Biochemist: The target is UPF0235 protein DRH97_03370 from Chloroflexota, with this sequence: MRFAWRSRTVRHITTGDIVADEERSRITARIQPNARRSEVMGFTAGVLQVRIAAPPIKGKANDELMRLLSDVLGVSKSNLAIEKGITGRKKTIVITGLGQDRVVTLLKGH

The starting binder is a nanobody, with this sequence: EVQVVESGGGLVQPGGSLRLSCAASGFPSGSSILWMAWYRQAPGNQHERVAIIRIDGSIDYRDSVKGRFTISRDNAKNTGYLQMNSLKSEDTAVYYCATGIRGLGPKIRVRRYWGQGTQVTVSS

A model of the two together, with the target as the first chain:
């Protein structure tokens, strides 16, 4: 979320910090919390495997997941959202502003 | 150990041009630069990302600079550049380079490093 003002009136996908012309990508990730280090392990059967160095409490693991993906993909945290699985270990993550093929390529470490 | 150093700032008239450079060094053996980005901060404002170039060649710009600024990188020199044309008074800020550095190995761990900033002033 970038600013509280984003939903104030009739919203069109056309403002400076709004990603009106940007692609939206989705990945499914399975999270292993309480890891020694936060790291992307790769894809298994189309599901991204991620270790997270944070406990799975009070949103800490979700915050660390967003930090890791932000750094790996080079996007703002505001361009990342958990669409499904907020309380579970299998999550659907939406990436705004980076196309699906590029997201997959970056997460494979190529 | 890792150093990120910006250069190329200065004073310029509206409509003028500047080229910023970002030199990154001191990485552990086998690490790579996943992305280089330029941020800026004007007095009283929050940091904002101006441009980013990623290892796969993808580039994003802040809408207010599209068509005026061009980001590029020279991977052999571990150096990034921001060509700033048609400068406006609202571009006045300290410009910071940031890099995302991936460590060696098949697993992806990334650390973010910041430079100290270079002042850009656009005034008549």
């Amino acid at each position: 979320m970038r600013f509280a003002w984003r939903s104030r009136t009739v919203r069109h996908i056309t403002t400076g910090d709004i990603v009106a012309d940007e692609e939206r990508s989705r990945i499914t990730a399975r999270i292993q919390p309480n890891a020694r280090r936060s790291e992307v392990m790769g894809f298994t059967a189309g599901v991204l495997q991620v270790r997270i160095a944070a406990p799975p409490i009070k949103g800490k693991a979700n915050d660390e997941l967003m930090r890791l993906l932000s750094d790996v993909l080079g996007v703002s945290k505001s361009n990342l959202a958990i669409e499904k699985g907020i309380t579970g270990r299998k999550k659907t993550i939406v990436i705004t502003g980076l196309g699906q093929d590029r997201v997959v390529t970056l997460l494979k470490g190529h | 150990e890792v150093q990120v150093v910006e250069s190329g700032g200065g004073l310029v008239q509206p409509g003028g041009s500047l080229r910023l450079s970002c030199a990154a060094s001191g990485f552990p053996s086998g690490s790579s630069i996943l992305w280089m980005a330029w941020y800026r901060q004007a007095p009283g404002n929050q940091h904002e990302r101006v441009a980013i170039i990623r290892i796969d060649g993808s580039i994003d710009y802040r809408d207010s600079v599209k068509g005026r600024f061009t980001i590029s990188r020279d991977n052999a020199k571990n150096t990034g550049y921001l060509q700033m044309n048609s400068l406006k008074s609202e571009d006045t800020a300290v410009y910071y380079c940031a890099t995302g550095i991936r460590g060696l190995g098949p697993k992806i761990r990334v650390r973010r490093y910041w430079g100290q900033g270079t002042q850009v002033t656009v005034s008549s």

Where do the two meet?

Structural biologist: The site includes a target strand, Glu39 to Met41, and the end of a helix, where Asp71, Val72 and Leu73 lead into a loop at Gly74. The target's C-terminal stretch lies alongside. The binder's CDR3 runs along the strand and reaches the helix, while CDR1, CDR2 and framework Arg49 gather around target Gly74. Numbering is sequential along each chain and follows no antibody scheme. All structures and binding outcomes here are predictions, with no measurements behind them.

Biochemist: Will the target be bound less tightly after mutating binder arginine 54 to phenylalanine and glycine 57 to glutamine?

Structural biologist: Yes, far less tightly, by prediction. Arg54, in CDR2, hydrogen-bonds to the backbone of target Leu73 and Gly74 and rests against Leu98, while binder Gly57 has no lasting contact. The mutant cannot be placed reliably on the target. Helix ends often expose carbonyl oxygens, to which phenylalanine cannot donate hydrogen bonds, but this design doesn't separate the two mutations.

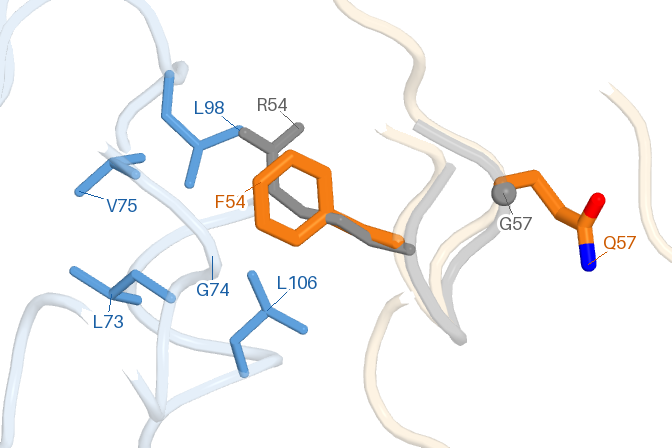
Arginine 54 to phenylalanine and glycine 57 to glutamine on the earlier pose, with old side chains gray, new ones orange, and target residues including Leu73, Gly74 and Leu98 blue. In every panel, a dashed line is a polar contact in that particular model; the text counts only contacts that most of the models share.

Biochemist: Is binding better after arginine 54 to proline alone, or not?

Structural biologist: It's predicted to be far worse than the start, with no dependable pose. Proline cannot replace the hydrogen bonds to the target backbone, and its ring may also distort CDR2.

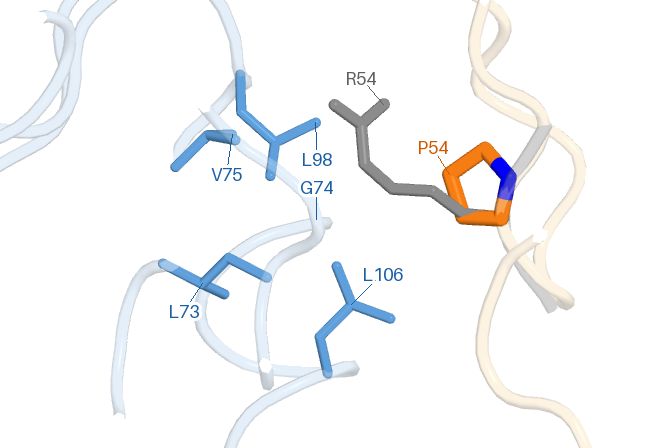
Arginine 54 to proline on the earlier pose, beside target Leu73, Gly74 and Leu98.

Biochemist: Does tryptophan 35 to asparagine, together with arginine 54 to glutamine, render the binder less effective?

Structural biologist: Yes, much less effective in the model. Binder Trp35 hydrogen-bonds to the backbone of target Asp71 and lies against Gly74, and with both mutations no convincing complex forms. The new amides can donate hydrogen bonds, but may lack the reach and surface of the originals. Either mutation could be responsible.

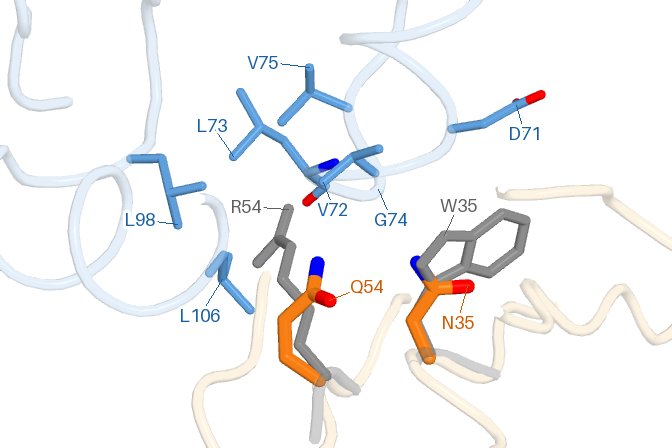
Tryptophan 35 to asparagine and arginine 54 to glutamine on the earlier pose, near target Asp71 through Val75.

Biochemist: How does glycine 57 to tyrosine stack up against the starting design?

Structural biologist: Roughly level in predicted binding, so it isn't kept. The binder shifts its position, but neither glycine nor tyrosine holds a steady contact with the target, which may be why the added ring brings nothing.

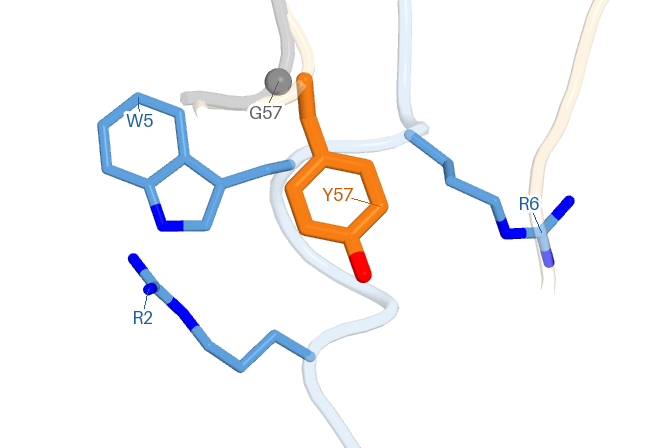
Glycine 57 to tyrosine, with the old binder overlaid on the new pose, and target Arg2, Trp5 and Arg6.

Biochemist: Will the target be bound less tightly after arginine 109 to leucine, in CDR3?

Structural biologist: Yes, the expected binding is far weaker. Binder Arg109 forms a salt bridge with target Glu39 and lies against both Glu39 and Arg37, despite the latter's like charge. With leucine, the binder's placement becomes uncertain. A short, branched hydrocarbon may be a poor fit for this charged surface.

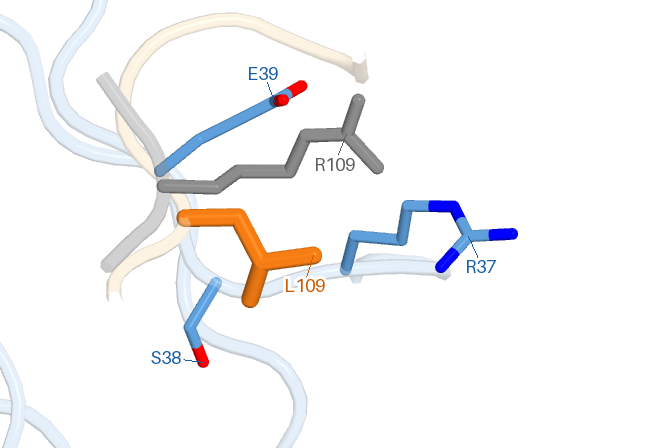
Arginine 109 to leucine on the earlier pose, beside target Arg37, Ser38 and Glu39.

Biochemist: Is binding better after arginine 54 to serine, or not?

Structural biologist: No, it's computed to be far worse, again without a trustworthy pose. Serine is polar but probably too short to reach the backbone of target Leu73 and Gly74 as arginine does. The start remains the best design so far.

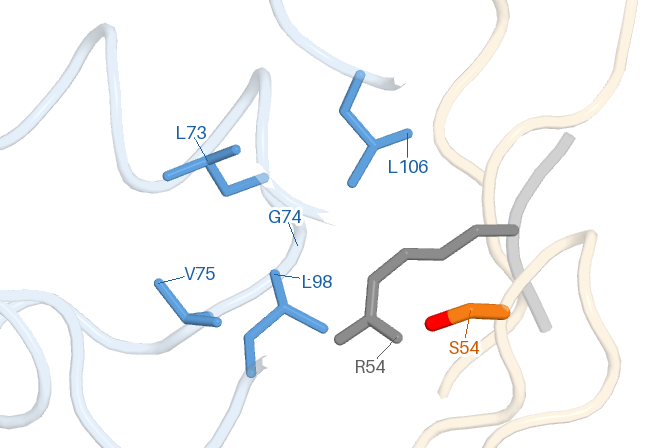
Arginine 54 to serine, with target Leu73, Gly74 and Leu98.

Biochemist: Does glycine 100 to methionine render the binder less effective?

Structural biologist: No, far more effective by prediction, and this becomes the best design so far. Gly100 has no stable contact, whereas Met100 rests against target Asp71. Binder Leu34 also gains a contact with target Val72, although binder Lys107 leaves target Glu39 and binder Val110 leaves target Asp71. The new side chain plausibly fills a gap beside the helix, and replacing glycine may steady CDR3.

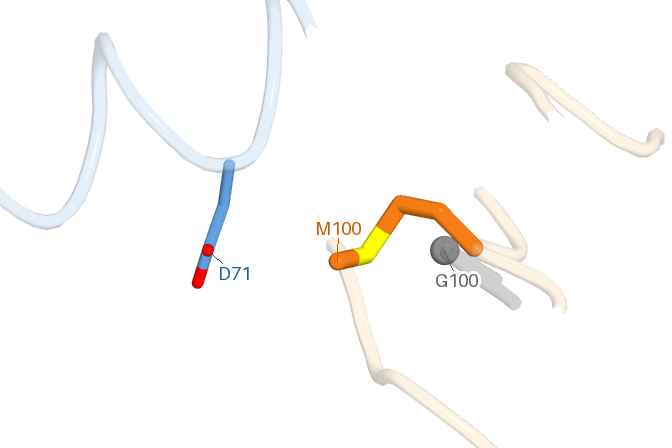
Glycine 100 to methionine, beside target Asp71.

Biochemist: How does methionine 100 to valine stack up against that design?

Structural biologist: About level in the model, so methionine stays. Valine also sits against target Asp71, and binder Trp35 adds packing there. This suggests that a smaller nonpolar side chain serves too, with no special need for methionine's length or sulfur.

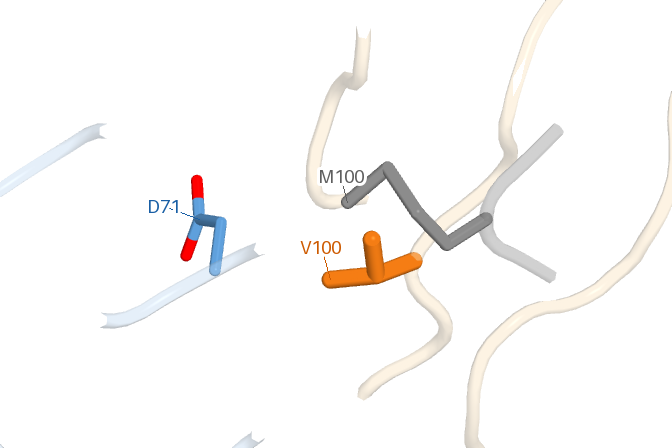
Methionine 100 to valine, beside target Asp71.

Biochemist: Will the target be bound less tightly after binder arginine 109 to lysine?

Structural biologist: Yes, the predicted loss is large. Lysine lies against target Arg37 and Glu39, but the salt bridge to Glu39 disappears while the like charge of Arg37 stays close. Binder Leu34 also loses target Val72. Lysine may keep the cost of a positive charge here without the compensation offered by arginine's broad, flat tip.

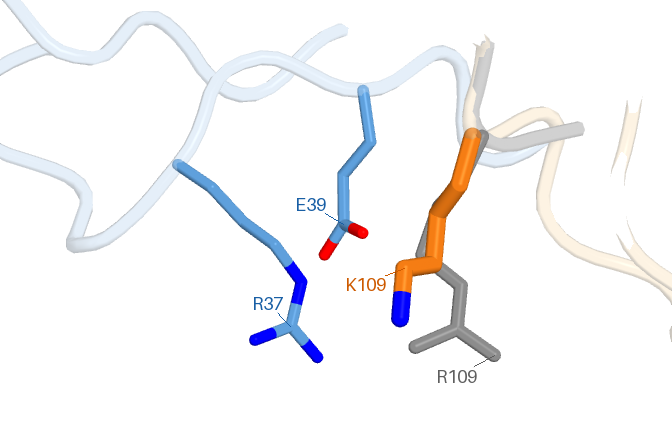
Arginine 109 to lysine, with the old binder overlaid on the new pose, near target Arg37 and Glu39.

Biochemist: Is binding better after serine 58 to glutamine, or not?

Structural biologist: No, modelled binding is worse, so serine stays. Both side chains touch the target's Arg102, and the contacts don't explain the difference.

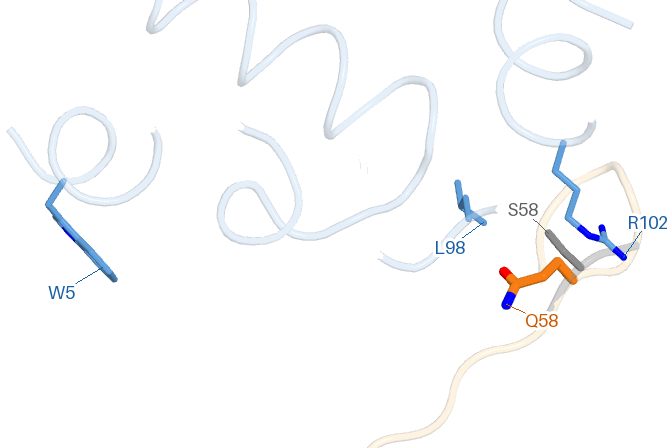
Serine 58 to glutamine, with target Trp5, Leu98 and Arg102.

Biochemist: Does lysine 107 to proline render the binder less effective?

Structural biologist: No, it's predicted to be about equally effective, and isn't carried forward. Lys107 lies on target Met41, close to the like charge of target Arg51. Proline removes that charge pairing and touches both Met41 and Glu39, but binder Ile108 loses contact with target Val72. The gains and losses may cancel.

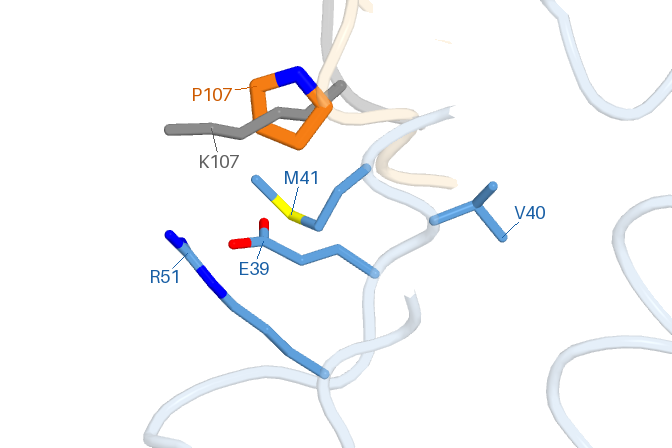
Lysine 107 to proline, with target Glu39, Val40, Met41 and Arg51.

Biochemist: How does a design with isoleucine 108 to threonine and arginine 112 to leucine stack up against the best so far?

Structural biologist: Far behind it in predicted binding. Binder Ile108 makes a backbone-to-backbone hydrogen bond with target Val40 and nestles among target Val40, Val72, Leu107 and Gly109. Binder Arg112 forms a salt bridge with target Asp71. The mutant has no reliable placement. Threonine probably suits that greasy patch poorly, and leucine cannot form a salt bridge, but their effects can't be separated here.

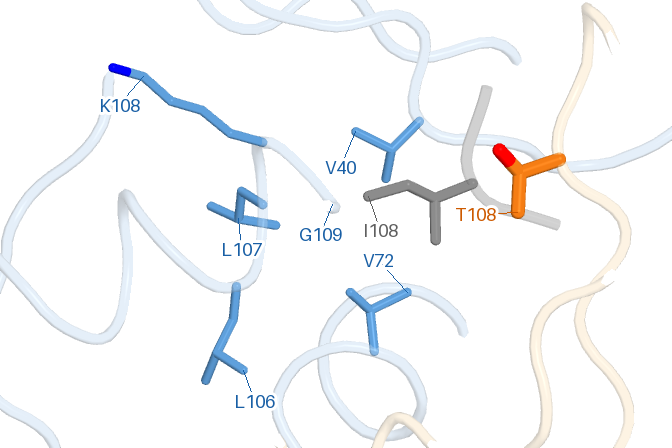
Isoleucine 108 to threonine on the earlier pose, among target Val40, Val72, Leu107 and Gly109.

Biochemist: Is binding better after binder leucine 104 to proline, or not?

Structural biologist: Better, yes, by prediction, so Pro104 joins Met100 in the best design so far. Neither leucine nor proline touches the target consistently, and binder Leu34 loses target Val72, so the contacts don't account for the gain. Proline might stiffen CDR3 in a useful shape.

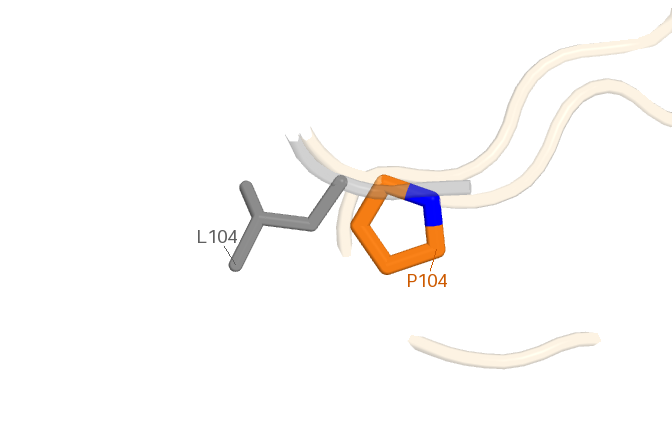
Leucine 104 to proline, with no target residue near enough to be drawn.

Biochemist: Does mutating the binder's arginine 102 to lysine and lysine 107 to alanine render it less effective?

Structural biologist: No, more effective in the model, and both are carried forward. Binder Arg102 touches target Gly109 and hydrogen-bonds to its backbone, whereas Lys102 has no persistent contact. Ala107 keeps the contact with target Met41 and adds Glu39. Elsewhere, binder Leu34 regains target Val72, and binder Arg54 reaches target Leu106. The loops may settle more comfortably, but neither mutation can take the credit alone.

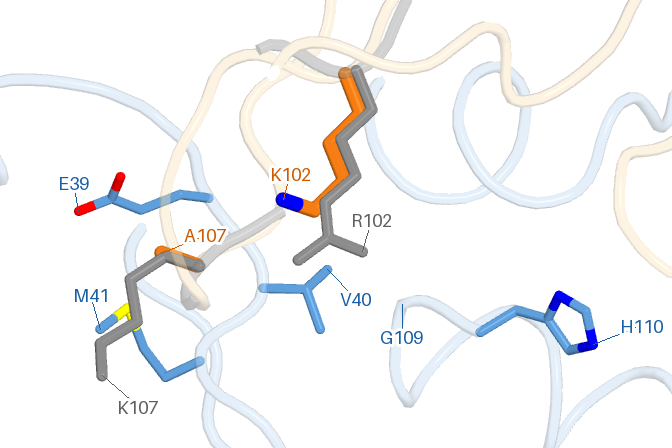
Arginine 102 to lysine and lysine 107 to alanine, with target Glu39 through Met41, Gly109 and His110.

Biochemist: How does isoleucine 52 to glutamine stack up against that design?

Structural biologist: Roughly level in computed binding, so isoleucine stays. Both lie against target Gly74, and glutamine adds a hydrogen bond to its backbone. However, binder Arg54 loses target Leu106, and binder Ala107 loses target Glu39. Those losses, or the cost of stripping water from the amide, may offset the new bond.

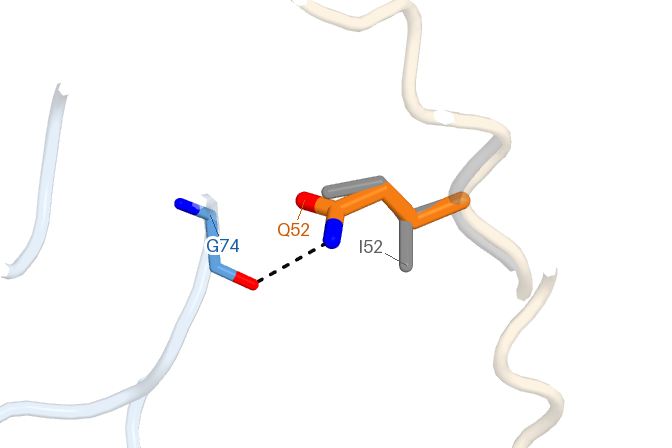
Isoleucine 52 to glutamine, with the old binder overlaid on the new pose, beside target Gly74.

Biochemist: Will the target be bound less tightly after binder arginine 109 to tyrosine?

Structural biologist: No, about equally tightly by prediction, and arginine is retained. Tyrosine gives up the salt bridge and packing with target Glu39, but still rests on target Arg37 without the charge repulsion. The salt bridge therefore seems dispensable, at least in this design. Arginine and tyrosine share a flat group that leucine and lysine lack, which could explain the pattern, though those comparisons start from different designs.

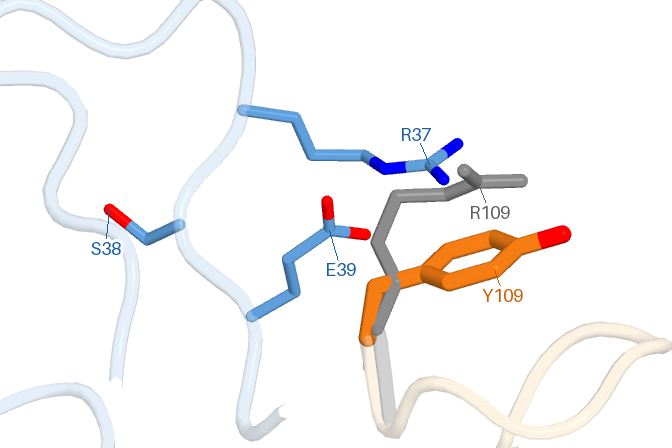
Arginine 109 to tyrosine, with target Arg37, Ser38 and Glu39.

Biochemist: Which design ranks highest overall?

Structural biologist: The one combining glycine 100 to methionine, arginine 102 to lysine, leucine 104 to proline and lysine 107 to alanine. It is predicted to bind far better than the start, with a confidently modelled interface. Its sequence is: EVQVVESGGGLVQPGGSLRLSCAASGFPSGSSILWMAWYRQAPGNQHERVAIIRIDGSIDYRDSVKGRFTISRDNAKNTGYLQMNSLKSEDTAVYYCATMIKGPGPAIRVRRYWGQGTQVTVSS

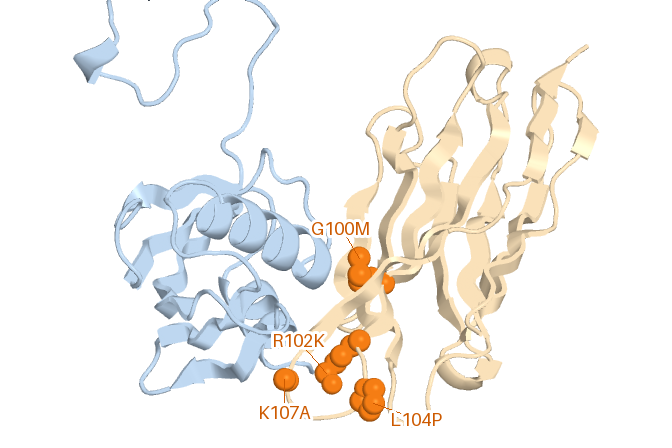
The whole final complex, with the target pale blue, the binder pale orange, and side chains that differ from the start as orange spheres.

Biochemist: So what does this target want from a binder?

Structural biologist: The predictions favor hydrogen-bond donors that reach the target backbone from Asp71 to Gly74, supplied by binder Trp35, Arg49 and Arg54. The evidence is clearest for Arg54. They also favor keeping hydrophobic Ile108 against target Val40 and Val72, and positive Arg112 opposite target Asp71, although these two are only changed together.

Elsewhere in CDR3, they favor a nonpolar side chain such as methionine or valine at 100, proline at 104, and Lys102 paired with Ala107. Binder position 109 appears to suit a long side chain with a flat group, arginine or tyrosine, against target Arg37.

They argue against replacing binder Arg54, putting leucine or lysine at 109, putting glutamine at 58, or leaving glycine at 100. Conserving a charge does not guarantee that predicted binding holds, and adding a hydrogen bond does not guarantee that it improves.